Mutations in a minibinder against a Nevskiales PH domain-containing protein

The target was a PH domain-containing protein from Nevskiales, possibly a single domain of it. Its site was largely helical, combining a stretch near the N-terminus with a few residues near the C-terminus.

Target sequence: MLGRMAKSVKDGALAVGLRAYVNDKLKEYGEVLDCQIDTSKNTLSLRAQLRGDPQPVSATIKRYELEREDGEVYFSIKAVETSREWVTLLLNKLLIGRRFKIPSKVAGLL

The starting design, a 91-residue minibinder: SKELAQQFELIIELAYEIGGVLDFKASQYYDALKEAYEEEYGVSVDNLSEEEFFRIVIEEQAEYLSKKYGEPIEFDFYIENGYVYVKKVEN

Predicted starting complex, target first:
């Protein structure tokens, strides 16, 4: 599946999966309106409507890294920007320095 | 385009691999899927509703994935407000 498939095809499908995942995990806080991922630059962006706030928030992972260790794949966030300064500060504090294990079935798309 | 049809196939595979409900805009993929299907099989699908057509292509992808992963794979789906919602059938 992942051999010479165009990156735009993989990135588009990953964006759909990512949107669904975030919506499922964070549904009580809001809804992701759209998202994009660029696996060639390791960037990710999304736009979300938060409950109680009519103005959407945009967020961009300026750089993420994948680490392959003992057959596992880990995702780490290196830089985040958002359309709101306090959200940017909070996300950088909460996410930078942590790494997240990627299910092996999804890791093949990355 | 061919890229959008391939993207659809990957989205359905992600619904199997991740679990949970995925959604996408029907209009984003419909024309590309119709074109690819009519080209591959030499038939028209103009007589099918949008839902009937999406059922056909989702079931074809489920059949492909069942062979690929060596287990029965089926999907539930529905179309609401222009979006297709798809989920792997759990047993």
């Amino acid at each position: 599946m992942l051999g010479r498939m165009a990156k735009s095809v993989k990135d588009g499908a990953l964006a759909v999966g990512l949107r669904a995942y975030v919506n499922d995990k964070l549904k009580e806080y809001g809804e992701v309106l759209d998202c994009q991922i660029d696996t060639s630059k390791n960037t990710l962006s999304l736009r979300a409507q938060l409950r109680g706030d009519p103005q959407p928030v945009s967020a961009t992972i300026k750089r993420y890294e994948l680490e392959r260790e003992d057959g596992e794949v880990y995702f780490s966030i290196k830089a985040v920007e958002t359309s709101r300064e306090w959200v940017t500060l909070l996300l950088n504090k909460l996410l930078i320095g942590r790494r997240f294990k990627i299910p092996s079935k999804v890791a093949g798309l990355l | 385009s061919k890229e959008l049809a391939q993207q659809f196939e990957l989205i359905i595979e992600l619904a199997y691999e991740i679990g949970g409900v995925l959604d996408f805009k029907a209009s984003q993929y419909y024309d590309a899927l119709k074109e690819a299907y009519e080209e591959e099989y030499g038939v028209s699908v103009d007589n099918l509703s949008e839902e009937e057509f999406f059922r056909i292509v989702i079931e074809e992808q489920a059949e492909y994935l069942s062979k690929k992963y060596g287990e029965p794979i089926e999907f539930d789906f529905y179309i609401e407000n222009g979006y297709v919602y798809v989920k792997k059938v759990e047993n």

All structures and outcomes here were computed, not measured. Initially, the binder's first helix lay against the target, with L10, I11 and L14 gathered around target A13. In the first strand, binder L22 contacted target V16 and A20, and binder D23 formed a salt bridge with target R19.

The first step, E17L in the binder's first helix, was predicted to strengthen binding. The glutamate had rested against target K105, whereas the leucine only grazed K105 and L109. These light contacts do not explain the gain, although a nonpolar side chain may suit the neighborhood of L109. This variant became the working design.

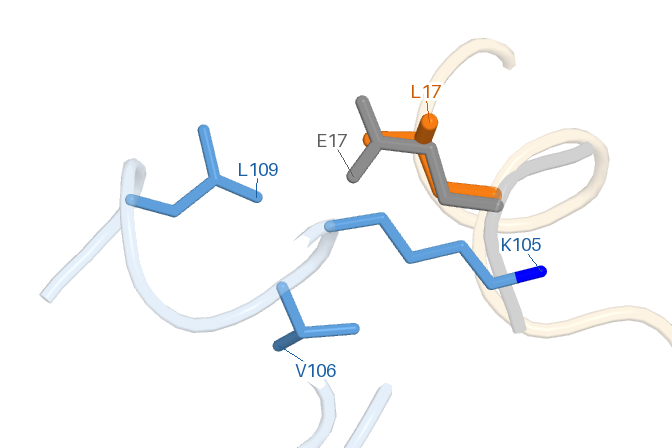
E17L beside target K105, V106 and L109, with the old side chain gray, the new one orange and target residues blue. In every panel, a dashed line is a polar contact in that particular model; the text counts only contacts that most of the models share.

With L10K and I18K, also in the first helix, predicted affinity was far lower. Binder L10 had contacted target M5 and A13, and binder I18 target G17, but the variant could not be placed reliably. Burying charge against these uncharged residues was a plausible cost, and both mutations were discarded.

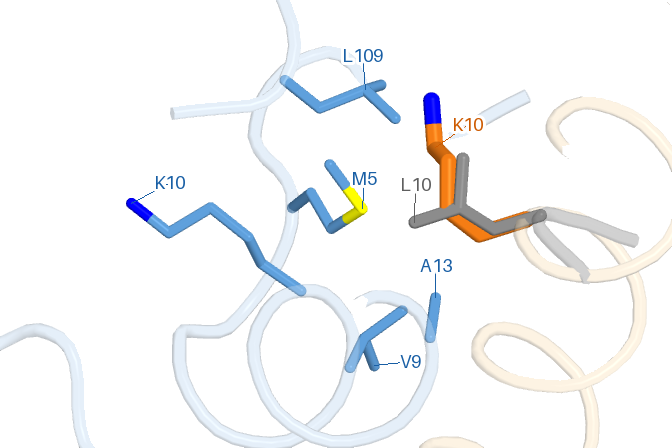
L10K with target M5, V9, K10, A13 and L109.

The combination of Q7F, L10W, L14W and L22Q was predicted to bind much worse and was dropped. No dependable complex emerged. Three aromatic rings had replaced helix side chains that all met target A13, suggesting crowding, while the strand gained a polar group where leucine had covered target V16 and A20.

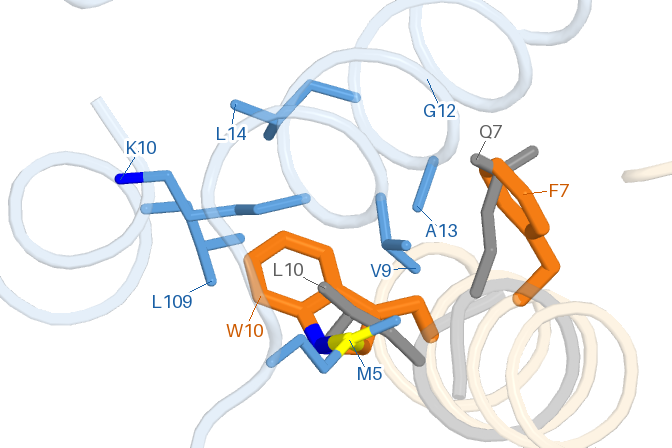
L10W and Q7F with target M5, V9, K10, G12, A13, L14 and L109.

Q7N and L14R, together with Y64F in the third helix and Y83D in the third strand, were far inferior by the score. The binding mode became uncertain, and the set was rejected. Binder Q7 had hydrogen-bonded to the backbone of target S8, and binder L14 had touched target A13 and L109, poor partners for arginine. Neither tyrosine had made a steady target contact, although effects on the binder's fold could not be excluded.

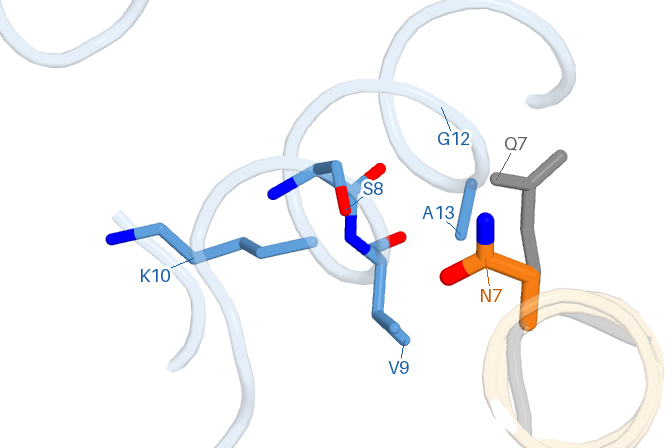
Q7N, overlaid on the earlier design's pose, with target S8, V9, K10, G12 and A13.

The next step combined E3L, L10Y, Y64F and K68F and was predicted to weaken binding greatly. Binder Y10 reached target L2, K10 and L109 as well as M5 and A13, and both new phenylalanines in the third helix met target M1. However, binder position 3 lost its hydrogen bond to target S8 and most of its contact with V9. Broader contact did not mean a better prediction, and the working design stood.

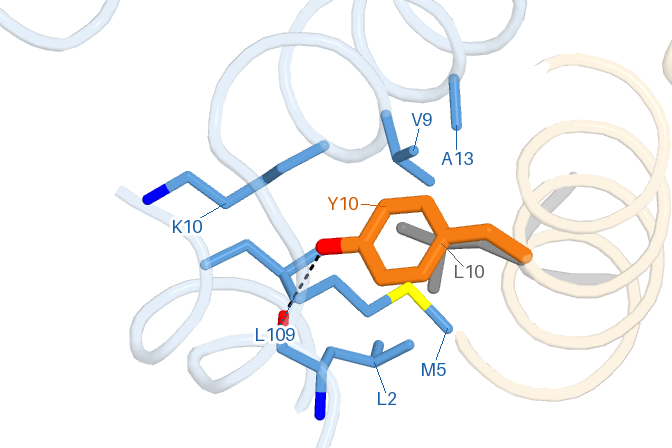
L10Y with target L2, M5, V9, K10, A13 and L109.

Predicted affinity was higher with G20H, in the loop after the first helix, and L22I. The glycine had made no steady contact, but histidine reached target Y21 and D24, plausibly extending the interface. Isoleucine kept target A20 and exchanged V16 for G17, while binder Q7 lost its backbone hydrogen bond. The mutations were not tested separately, and both entered the working design.

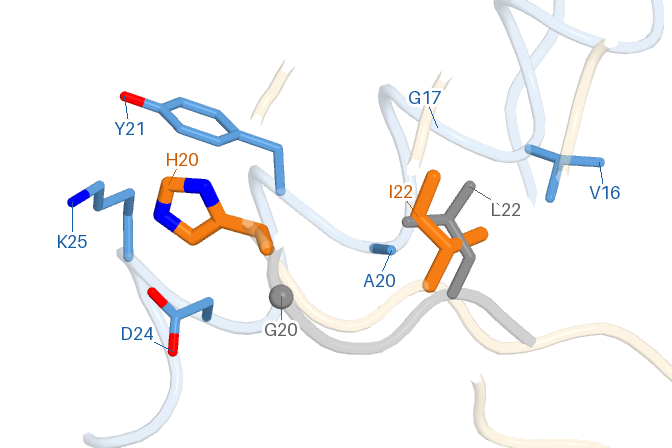
L22I and G20H with target V16, G17, A20, Y21, D24 and K25.

L10E with L14Y was predicted to bind far worse and was not kept. Binder Y14 retained the leucine's contacts with target A13, L14 and L109, but binder E10 put a carboxylate against nonpolar target M5 and A13. Binder K88 also came close to the like charge of target K105. Buried charge, repulsion and the larger ring could each have contributed.

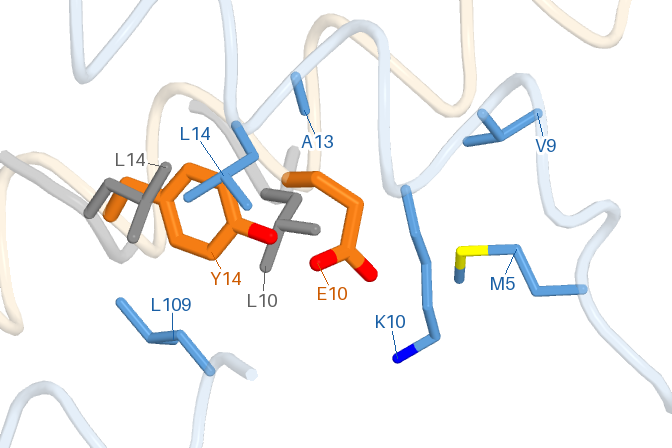
L14Y and L10E with target M5, V9, K10, A13, L14 and L109.

A step comprising I18T, V21P, L48Y and E80K was superior by the score, and all four were carried forward. At the end of the first helix, T18 brushed target P103 and V106, where isoleucine had brushed V106. In the adjoining loop, P21 stayed in marginal contact with target A20. Binder positions 48, in a loop, and 80, in the second strand, had no steady target contact before or after. The contacts leave this gain unexplained.

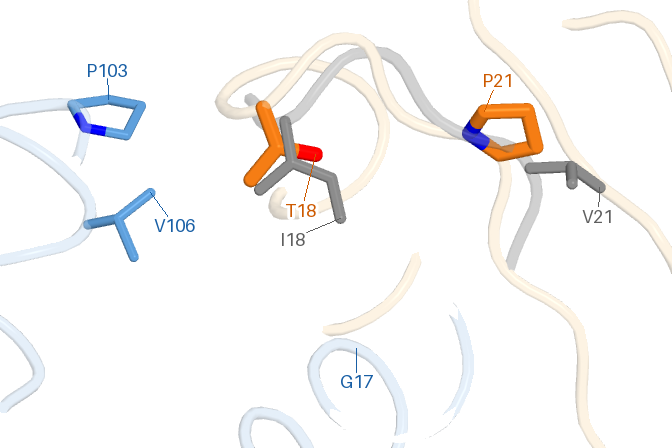
I18T and V21P with target G17, P103 and V106.

Introducing L10F, L14I, F24K and K68N gave much lower predicted affinity, and the set was discarded. The model found no reliable arrangement. Binder L10 had contacted target M5, A13 and L109, and binder L14 target A13, L14 and V106, whereas F24 and K68 had contributed little or no contact. Both leucine replacements were hydrophobic, so shape may have mattered as well.

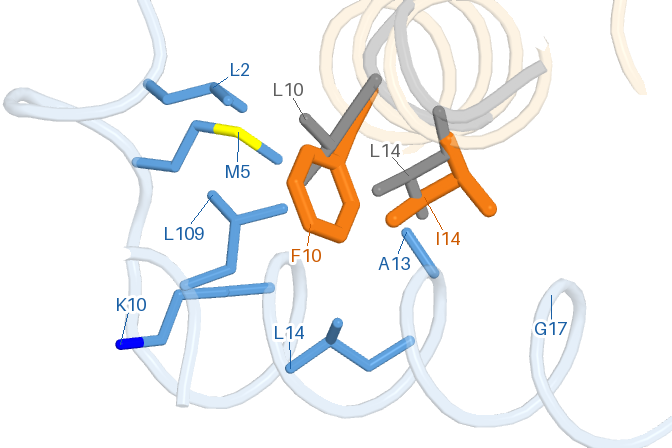
L10F and L14I with target L2, M5, K10, A13, L14, G17 and L109.

E3L, Q6M, D23N and F24W together were predicted to weaken binding and were rejected. Binder L3 and M6 still met target V9, and W24 remained at the fringe of target V16. The hydrogen bond to target S8 disappeared, however, and the salt bridge to target R19 became a hydrogen bond from N23. These polar losses were a likely cause.

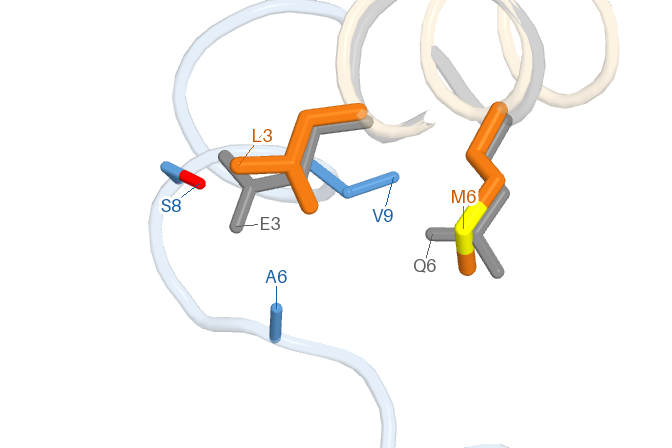
E3L and Q6M with target A6, S8 and V9.

Q7M, paired with the reversion T18I, was inferior by the score. Methionine added target V9 to the glutamine's contacts with G12 and A13, and isoleucine sat more firmly on target V106. Meanwhile, binder L10 lost target L109 and binder L17 lost V106, suggesting that local gains disturbed neighboring packing. The working design kept Q7 and T18.

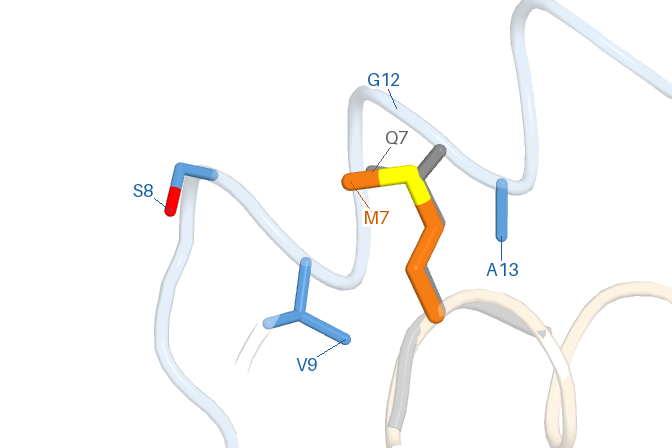
Q7M with target S8, V9, G12 and A13.

The single mutation L17R was predicted to bind worse. Leucine had packed against target K105 and V106, while arginine made only a hydrogen bond to the K105 backbone. Since leucine had also outperformed glutamate here, the position appeared to prefer a nonpolar side chain to either charge. L17 was retained.

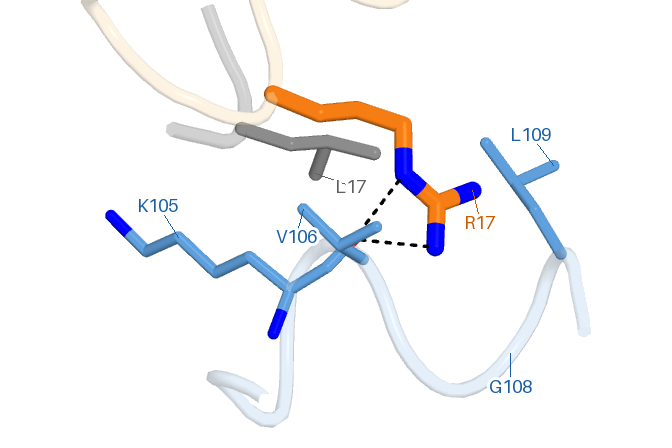
L17R with target K105, V106, G108 and L109.

Predicted affinity was lower for L14F alone. The ring kept target A13 and L14 but exchanged V106 for L109, and binder Q7, L10 and I22 lost target A13, L109 and G17, respectively. The bulkier side chain may have shifted the binder on the site, and it was not adopted.

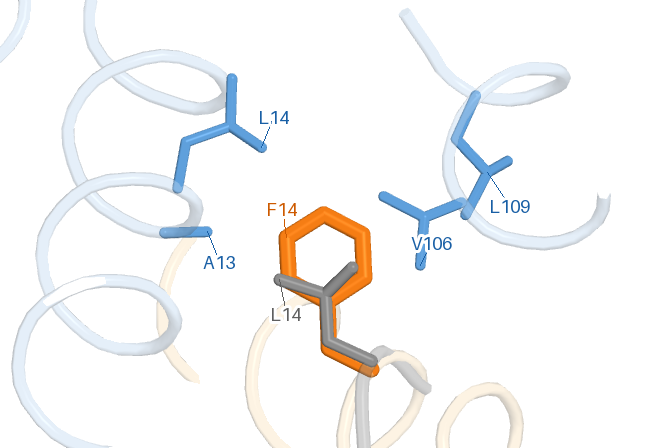
L14F with target A13, L14, V106 and L109.

Q7M with L14R was predicted to weaken binding sharply and was set aside. The complex could no longer be modelled with confidence. Q7M had accompanied a smaller loss earlier, which pointed toward the arginine, a charged replacement for a leucine lying against target A13, L14 and V106.

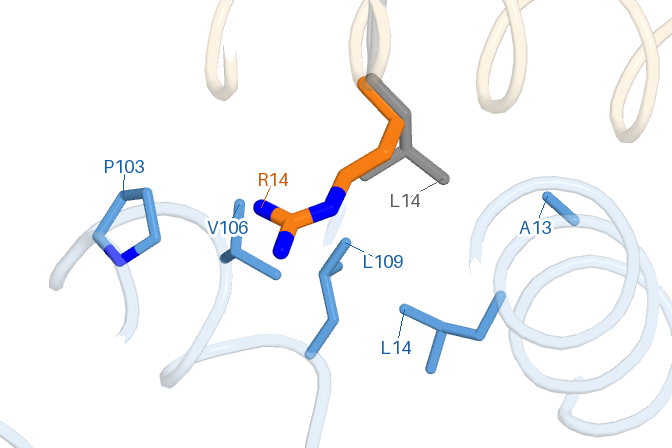
L14R, overlaid on the earlier design's pose, with target A13, L14, P103, V106 and L109.

L14R with T18V was far inferior by the score, leaving the working design unchanged. Again, no trustworthy placement resulted. Binder T18 had only skimmed target P103 and V106, and valine is similar in size. Every variant containing L14R had fared similarly, implicating charge in this hydrophobic patch, although the mutation was never isolated.

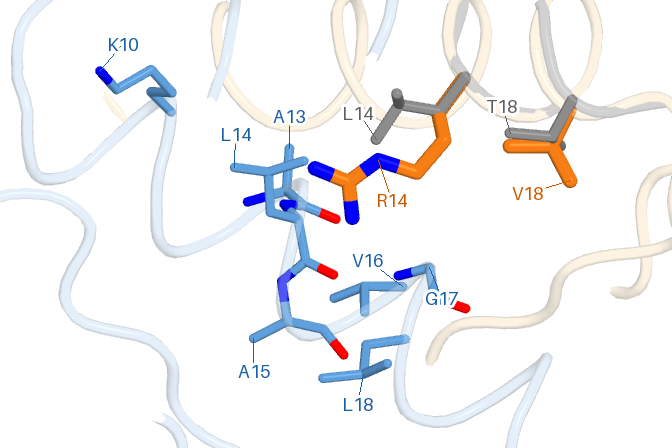
L14R and T18V, overlaid on the earlier design's pose, with target K10, A13, L14, A15, V16, G17 and L18.

The loop mutation H20Y was predicted to bind worse and was not retained. Histidine had contacted target Y21 and D24 and hydrogen-bonded to D24, whereas tyrosine kept only Y21. Histidine's compact ring probably positioned a donor better for the carboxylate.

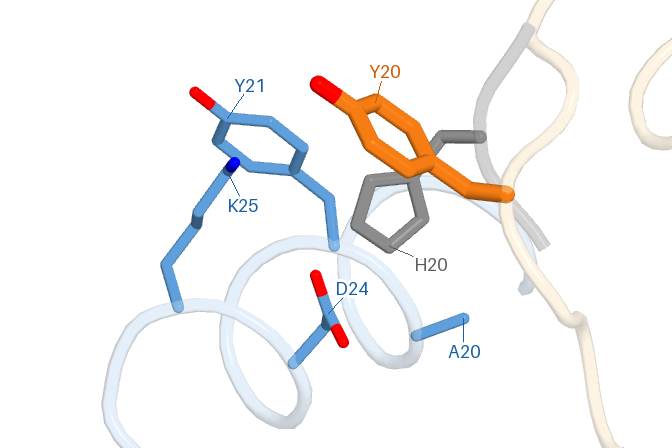
H20Y with target A20, Y21, D24 and K25.

The best design overall carried E17L, I18T, G20H, V21P, L22I, L48Y and E80K. It was predicted to bind far better than the starting design, with a confidently modelled interface.

Final sequence: SKELAQQFELIIELAYLTGHPIDFKASQYYDALKEAYEEEYGVSVDNYSEEEFFRIVIEEQAEYLSKKYGEPIEFDFYIKNGYVYVKKVEN

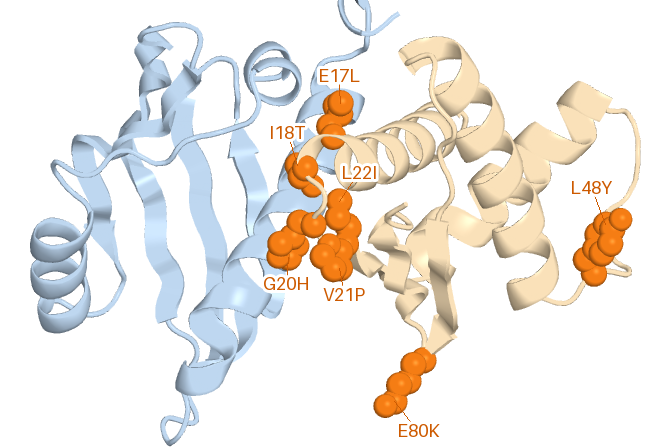
The final complex, with the target pale blue, the binder pale orange and side chains that differ from the start as orange spheres.

For this target, the predictions favor an aliphatic helix face, with binder L10, I11 and L14 around target A13 and binder L17 against target K105 and V106. Binder I22 extends this surface over target V16, G17 and A20. At the edges, they favor polar partners: binder E3 for target S8, H20 for target D24 and D23 for target R19, although E3 and D23 were only changed alongside other residues. They disfavor charged or aromatic side chains at binder positions 10 and 14, charge at 17, and added hydrophobic contact that costs a polar interaction or displaces neighboring packing. The evidence from single mutations is limited to positions 14, 17 and 20.